# Nanobody replacements against a Bacillota S4 domain-containing protein

The surface covered by this nanobody ran from the end of a helix across neighbouring loops and strands of the target, an RNA-binding S4 domain-containing protein from Bacillota. It offered hydrophobic side chains, exposed backbone, several acidic residues and a lysine.

Target sequence: MEKITISTPYIKLDQLLKWSGIVTDGSDAKILIQEGFVLVDDVQELRRGRKCYPDMVVTVKTPQDLKQLIVAKE

Starting nanobody (VHH): QVQLQESGGGLVQAGGSLRLSCAVSGSISSFNWLDWYRQAPGKQRELVASLSSLGTAMYADSVKGRFTITRDNAKNTVYLQMNSLKPEDTAVYYCHAVSSRYGSSNRFDAYWGQGTQVTVSS

Predicted complex (target, then binder):
């Protein structure tokens, strides 16, 4: 599980996927999210603008593996 | 314990079709993702298709337009329809399923079938 540190109160889900390096641009993040390949706290999330706060866990299906991120405050 | 069992593999001529099935011993509606992977000799295992709980599918570029992943919840079965087969599609095909659990230390459970051989002759 990879720790993603933020200095803001939250990070939007599409921004989190870009910041973590899972995708290189926002259109790829949007596609993964809207097509049902992302979970937030183990629940399917379809909204690219979902606010992700510290201690939330994001799970992403990629072609190679499952990746899990945990949001943390700096 | 969830078990996955593939069937429908075999030898087929190039240009032909096969339909793979994956019988799941539990309810397939409880999984977040249902997948087919394949591994050819001397190559890394690769994703062929993934089906989200919405019924939206992701495909490898090499199979787009030729392969279709579907499921039948009443039969607890996942399918891979493979059309216009090429010798390059020769591989062992694996069924794979993912379920995540809220509060679990592992955060997900992943299950693999034993694989079924597909051989496409030229």
């Amino acid at each position: 599980m990879e720790k993603i540190t933020i200095s803001t109160p939250y990070i939007k889900l599409d921004q989190l996927l870009k910041w973590s390096g899972i995708v290189t641009d926002g259109s790829d993040a949007k596609i993964l999210i809207q097509e049902g390949f992302v979970l937030v706290d183990d629940v399917q999330e379809l909204r690219r603008g979902r606010k992700c706060y510290p201690d939330m866990v994001v799970t992403v299906k990629t072609p190679q593996d499952l990746k899990q991120l945990i949001v943390a405050k700096e | 314990q969830v078990q996955l069992q593939e069937s429908g593999g075999g030898l087929v001529q190039a240009g032909g079709s096969l339909r793979l099935s994956c019988a799941v011993s539990g309810s397939i509606s409880s999984f977040n993702w249902l997948d087919w992977y394949r591994q050819a000799p001397g190559k890394q295992r690769e994703l062929v298709a993934s089906l989200s709980s919405l019924g939206t599918a992701m495909y490898a570029d090499s199979v787009k337009g030729r392969f279709t992943i579907t499921r039948d919840n009443a039969k607890n079965t996942v399918y891979l329809q493979m059309n216009s087969l090429k010798p390059e599609d020769t591989a062992v095909y694996y069924c794979h399923a993912v379920s995540s659990r809220y509060g679990s230390s592992n955060r997900f459970d992943a299950y693999w079938g034993q694989g079924t051989q597909v051989t496409v002759s030229s």

Residues are numbered sequentially along each chain, without an antibody numbering scheme. All structures and binding outcomes here were computed, not measured.

At the start, binder W33 in CDR1 lay against target F37, L39, T59, K61 and L66, while binder D35 formed a salt bridge with K61. CDR2 covered target E35 to F37, and CDR3 reached D42, L66 and Q68. Each trial was built on the running best and compared with it.

## 1. M58F/R101Y

M58F/R101Y sent predicted binding sharply downward. In CDR2, F58 kept the methionine's contacts with target F37 and P63 and added L32. In CDR3, R101 had only grazed target D42, and Y101 found no steady partner. Binder T56 gained a hydrogen bond to target E35, but binder R107 lost its salt bridge with D42 and its contact with Q68. The CDR3 losses may have outweighed the added packing.

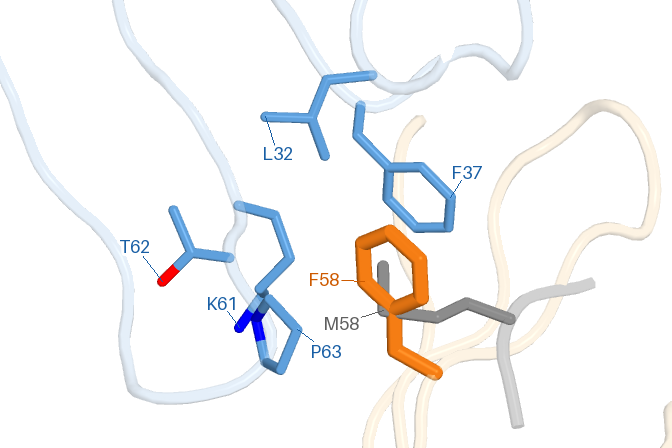
M58F near target L32, F37, K61 and P63, with the old side chain gray, the new one orange and target residues blue. Throughout, dashed lines are the polar contacts of just the one model drawn; the text goes by what most predictions agree on, which may be fewer bonds.

## 2. S50R/G103S

S50R/G103S was expected to lower affinity greatly, and the variant could not be placed reliably on the target. Binder S50 in CDR2 had sat at the edge of target F37 and K61, and G103 in CDR3 had brushed D42. A long, positive arginine beside K61 could have caused crowding and repulsion, though losing the flexible glycine may also have mattered.

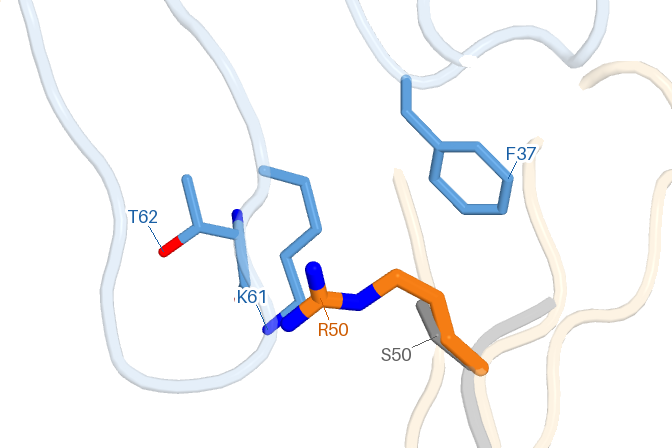
S50R overlaid on the earlier pose, with target F37, K61 and T62.

## 3. S52T/G103W

For S52T/G103W, the predicted consequence was a large loss in complex formation. In CDR2, T52 preserved the serine's hydrogen bond to the target E35 backbone and its packing against G36 and F37. W103 settled against target D42, while binder R107 lost its salt bridge to that residue and binder T56 gained a hydrogen bond to E35. The indole may have displaced a useful charge pair, but strain from the branched threonine could not be excluded.

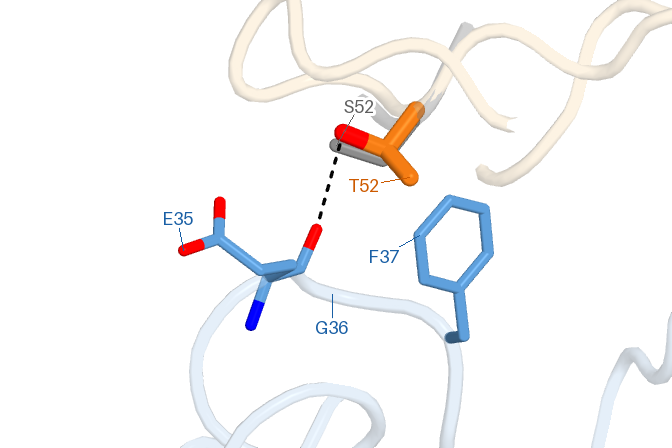
S52T beside target E35, G36 and F37.

## 4. S52Q/R101S

Put simply, S52Q/R101S made the modelled binder stick far less tightly. No dependable pose emerged. Binder R101 had contributed little direct contact, whereas S52 had fitted close to the target backbone at E35 and G36. Glutamine can also form hydrogen bonds, but was plausibly too long for this one.

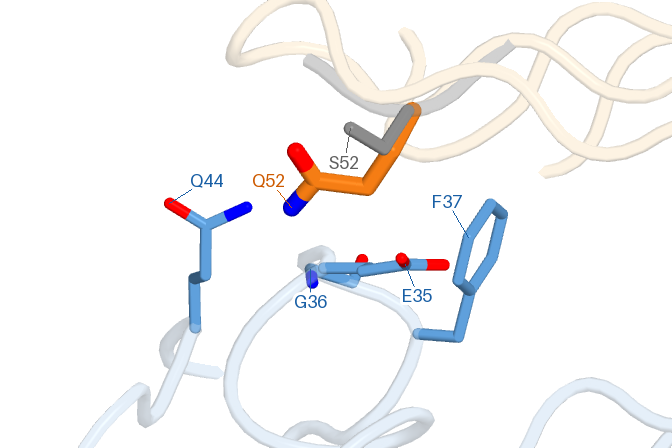
S52Q overlaid on the earlier pose, with target E35, G36, F37 and Q44.

## 5. S52R/R107W

With S52R/R107W in place, the binder was predicted to bind much more loosely, and its position became uncertain. Arginine put a large side chain at the close backbone contact made by binder S52. Tryptophan removed the charge with which R107 in CDR3 had paired with target D42, and added bulk near V57 and Q68. Either replacement could have been responsible.

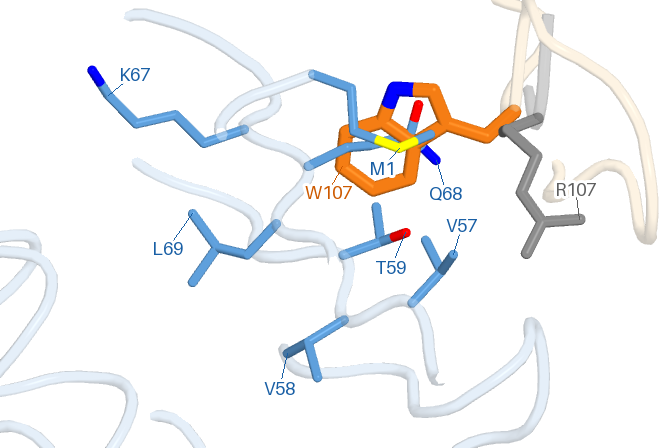
R107W overlaid on the earlier pose, with target V57, T59, K67 and Q68.

## 6. S100N

S100N left predicted binding roughly level. Binder S100 in CDR3 had rested against target D42, while asparagine made no lasting contact. Binder W33 picked up target V60 and binder M58 picked up K61, as R107 moved off V57 and Q68. The serine's contact appeared dispensable, but the starting design remained the running best.

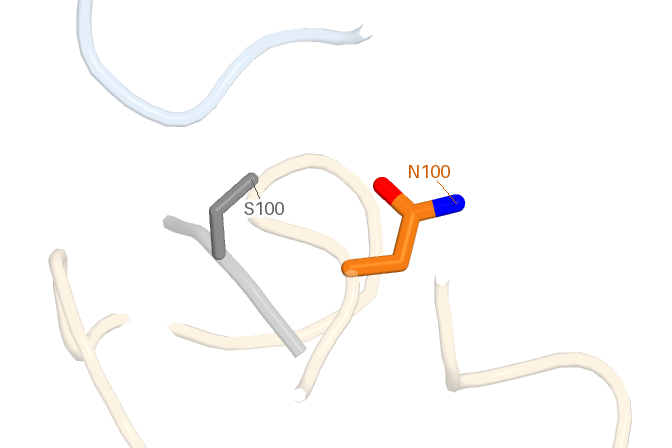
S100N with the old binder overlaid on the new pose and no target residue close enough to draw.

## 7. W33G/N106L

W33G/N106L was expected to reduce affinity severely, and it gave no credible pose. Glycine removed the binder indole that had spanned target F37, L39, T59, K61 and L66 and hydrogen-bonded to the G36 backbone. N106 in CDR3 had merely skimmed target Q68. Loss of the tryptophan was the likelier cause, although it was not tested alone.

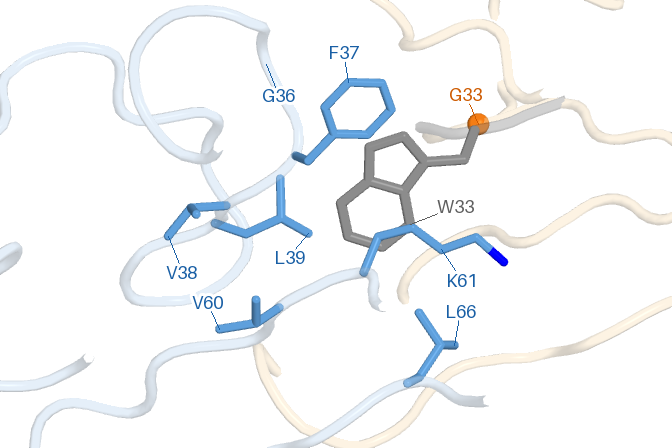
W33G overlaid on the earlier pose, with target G36, F37, L39, K61 and L66.

## 8. A57Y/R101Y

A57Y/R101Y brought a loss in computed complex formation. In CDR2, A57 had grazed target F37, and the larger tyrosine still only grazed F37 and E35. Y101 lay against target D42, but binder S100 left D42 and R107 left V57 and Q68. Binder W33 gained target V38 and V60, and T56 hydrogen-bonded to the E35 backbone. As in trial 1, R101Y came with reduced R107 contact, suggesting an unhelpful shift of CDR3.

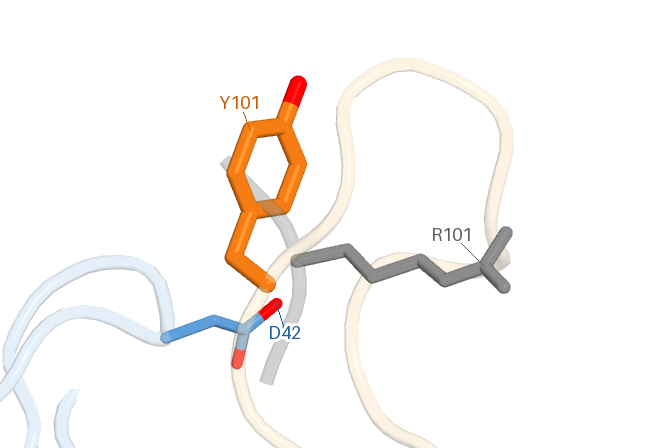
R101Y near target D42, with the old binder overlaid on the new pose.

## 9. S50T

In short, the S50T binder was predicted to stick about as well as before. Threonine's extra methyl group turned a glancing contact with target K61 into packing. Binder T56 also gained a hydrogen bond to target E35, and M58 reached L32. Position 50 seemed to have room for a small addition, but the new contacts brought no clear benefit and S50T was not kept.

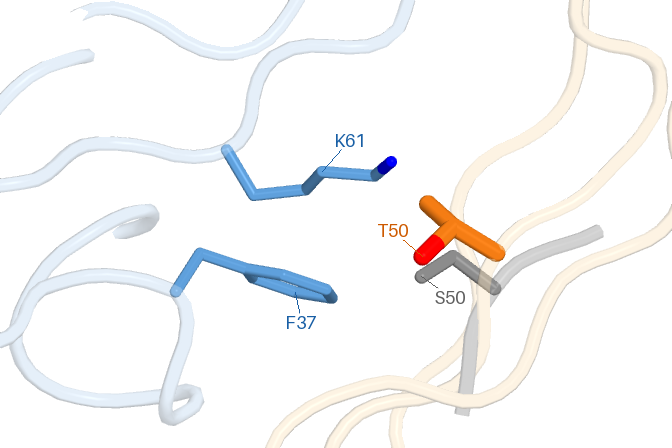
S50T beside target F37 and K61.

## 10. D35V/Y102R

Once D35V/Y102R was introduced, modelled binding became far looser, with no trustworthy pose. Valine could not continue the salt bridge from binder D35 to target K61, which may have left the lysine poorly compensated within the interface. Y102R also removed a CDR3 ring that had rested on target D42, so this trial could not separate the two effects.

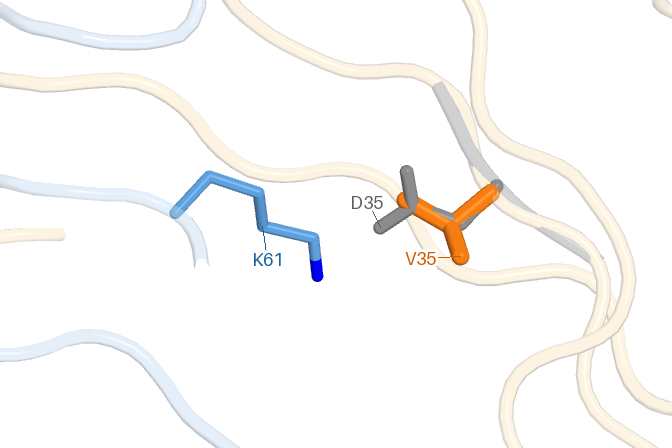
D35V overlaid on the earlier pose, with target K61.

## 11. N32Q/L54H

For N32Q/L54H, the predicted direction of binding was steeply downward, and no pose was well supported. Binder N32 in CDR1 had touched target L39, while L54 in CDR2 had covered E35, G36 and L46. A more polar histidine may have suited the L46 patch poorly, or the longer glutamine may have crowded L39.

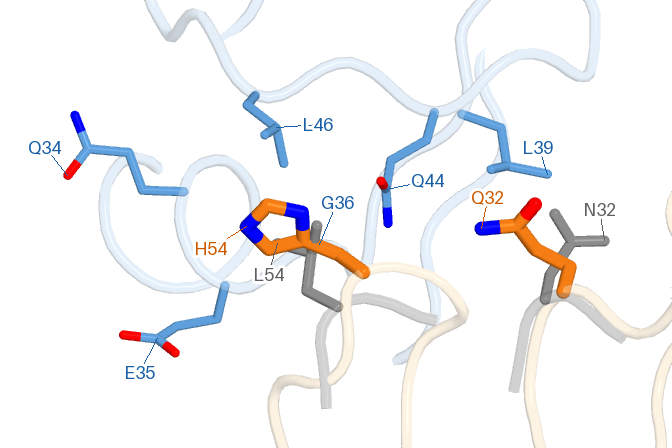
N32Q and L54H near target E35, G36, L39, Q44 and L46.

## 12. S52H/Y102R

S52H/Y102R was expected to weaken affinity drastically, and the binder again lacked a reliable placement. Histidine put a rigid ring where the small hydroxyl of binder S52 had met the target E35 backbone. Crowding there would agree with the glutamine and arginine variants, although Y102R simultaneously altered the contact with target D42.

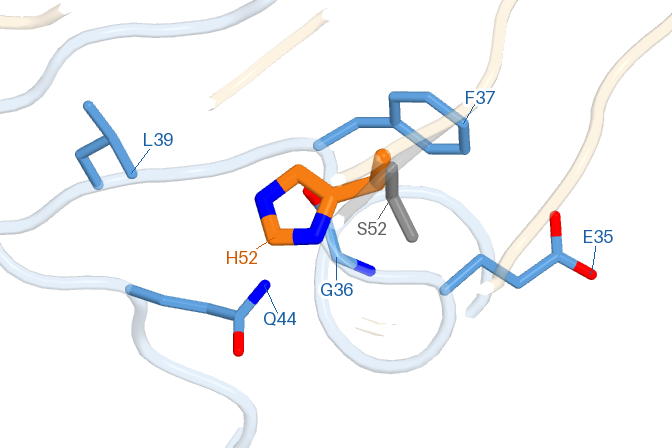
S52H overlaid on the earlier pose, with target E35, G36, F37 and Q44.

## 13. T56G/V98I

T56G/V98I produced a predicted gain in complex formation and became the running best. In CDR2, T56 had leaned on target E35, whereas glycine only brushed E35 and F37. In CDR3, I98 kept the valine's contact with target L66 using a larger hydrophobic side chain.

Binder N106 now made backbone hydrogen bonds with target D42 and Q68 and lay against V57. Meanwhile binder N32 left L39, S100 left D42, and the R107 salt bridge to D42 disappeared. That bridge was therefore not essential in this arrangement. A reseated CDR3 may explain the gain, but neither replacement could be credited alone.

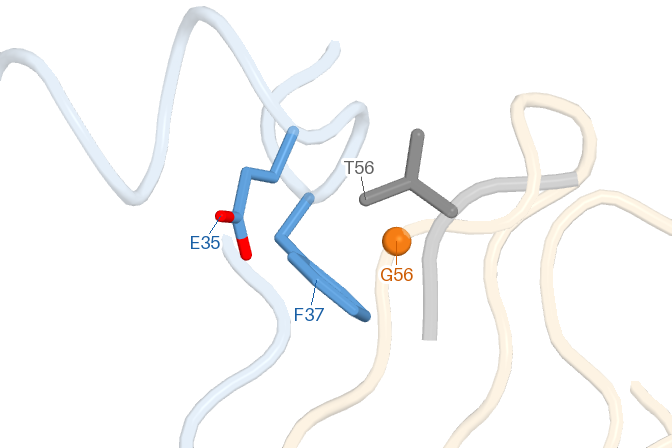
T56G beside target E35 and F37.

## 14. L54I

Put simply, L54I made the binder stick more tightly in the prediction, and it was carried forward with T56G/V98I. In the preceding model, binder L54 had contacted target Q44 and L46. Isoleucine kept L46 and exchanged Q44 for E35 and G36. Branching nearer the backbone probably fitted the end of the target helix better while preserving hydrophobic contact.

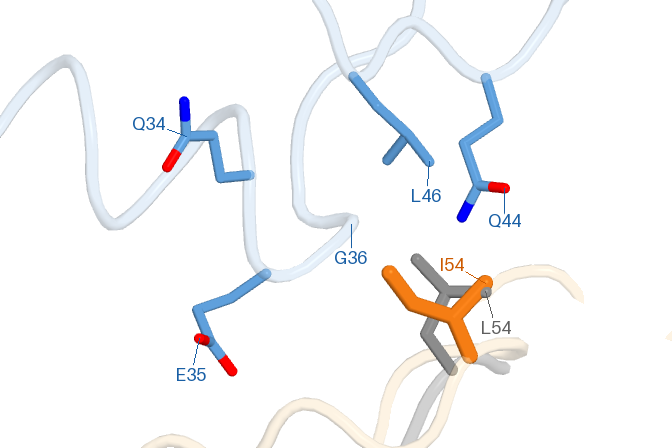
L54I among target Q34, E35, G36, Q44 and L46.

## 15. S100N/Y102R

With S100N/Y102R added, the binder was predicted to bind more tightly, and both replacements joined the running best. In the L54I model, binder S100 had touched target D42 and hydrogen-bonded to its backbone, whereas N100 only skimmed L39 and D42. Neither tyrosine nor arginine at 102 held a steady contact. Binder I98 gained packing against target K61 and L66, and M58 lost T62.

The replaced residues' own contacts did not explain the gain, though better seating of I98 or general attraction to the acidic loop might have. Y102R's acceptance here pointed toward D35V and S52H as the problems in trials 10 and 12, albeit on a different background.

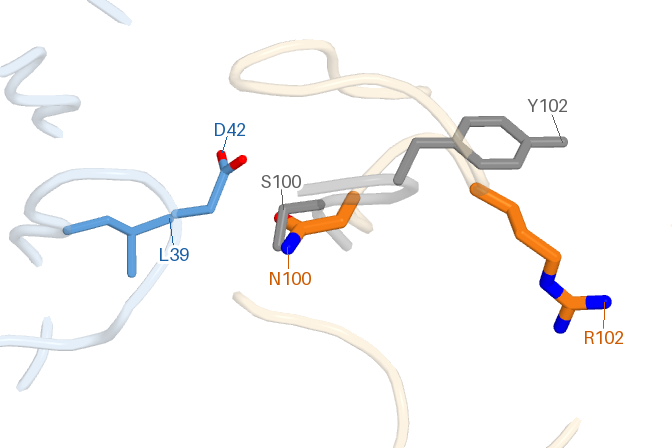
S100N and Y102R with target L39 and D42.

## 16. S105R

S105R moved predicted binding in neither direction to any clear extent. Binder S105 in CDR3 had lightly touched target D42, and arginine formed a salt bridge with neighbouring D41. Such a pair may gain little once the costs of shedding water and ordering a long side chain are paid. The replacement was not kept.

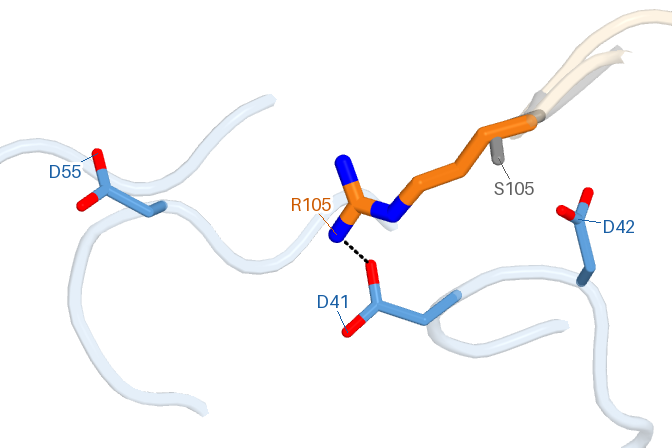
S105R near target D41, D42 and D55.

## 17. D35G/S52R

D35G/S52R was expected to lower affinity sharply, and no convincing pose was found. Glycine removed the binder's salt bridge to target K61, while arginine replaced the serine that hydrogen-bonded to the E35 backbone. Both positions had featured in earlier large losses, and either could account for this one.

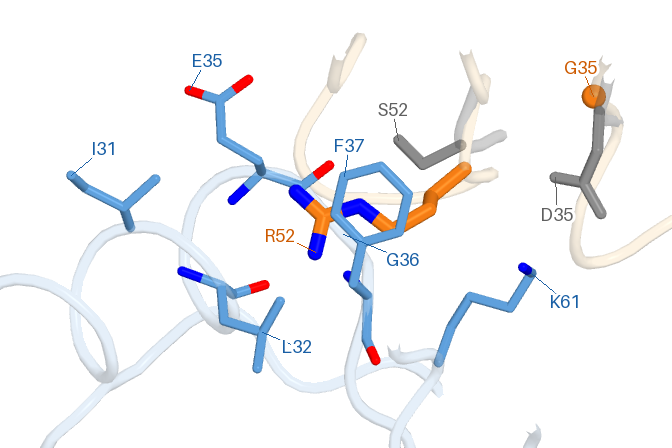
D35G and S52R overlaid on the earlier pose, with target E35, G36, F37 and K61.

## The resulting design

The best design overall came from trial 15 and carried L54I/T56G/V98I/S100N/Y102R. Its predicted binding was far better than that of the starting nanobody, and its interface was modelled with confidence.

Final sequence: QVQLQESGGGLVQAGGSLRLSCAVSGSISSFNWLDWYRQAPGKQRELVASLSSIGGAMYADSVKGRFTITRDNAKNTVYLQMNSLKPEDTAVYYCHAISNRRGSSNRFDAYWGQGTQVTVSS

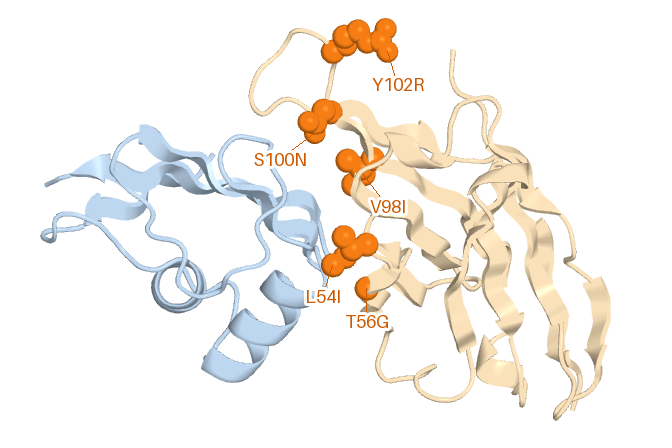
The whole final complex, with the target pale blue, the binder pale orange and side chains that differ from the start as orange spheres.

## What this target wants from a binder

The predictions favored a large aromatic at binder 33, covering target F37, L39, K61 and L66 and hydrogen-bonding to the G36 backbone. They also favored an acid at binder 35 to pair with K61 and a small serine at 52 against the E35 backbone. Every variant that changed these positions fared far worse, though each carried a second replacement.

Around this core, the favored side chains were mostly hydrophobic: binder I54 against target L46 and the helix end, M58 on F37 and P63, I98 on K61 and L66, and F108 on L39, T59 and L66. Only L54I was shown to help on its own. Binder S53 hydrogen-bonded to target Q44, and N106 held D42 and Q68 through backbone hydrogen bonds. Position 50 accepted serine or threonine, and glycine at 56 accompanied I98.

The predictions argued against enlarging binder 52, removing W33 or D35, or placing arginine at 50 beside target K61. Variants with new aromatics at binder 57, 58, 101, 103 or 107 also lost ground, always within pairs. Extra contacts, even a salt bridge to target D41, did not by themselves improve predicted binding.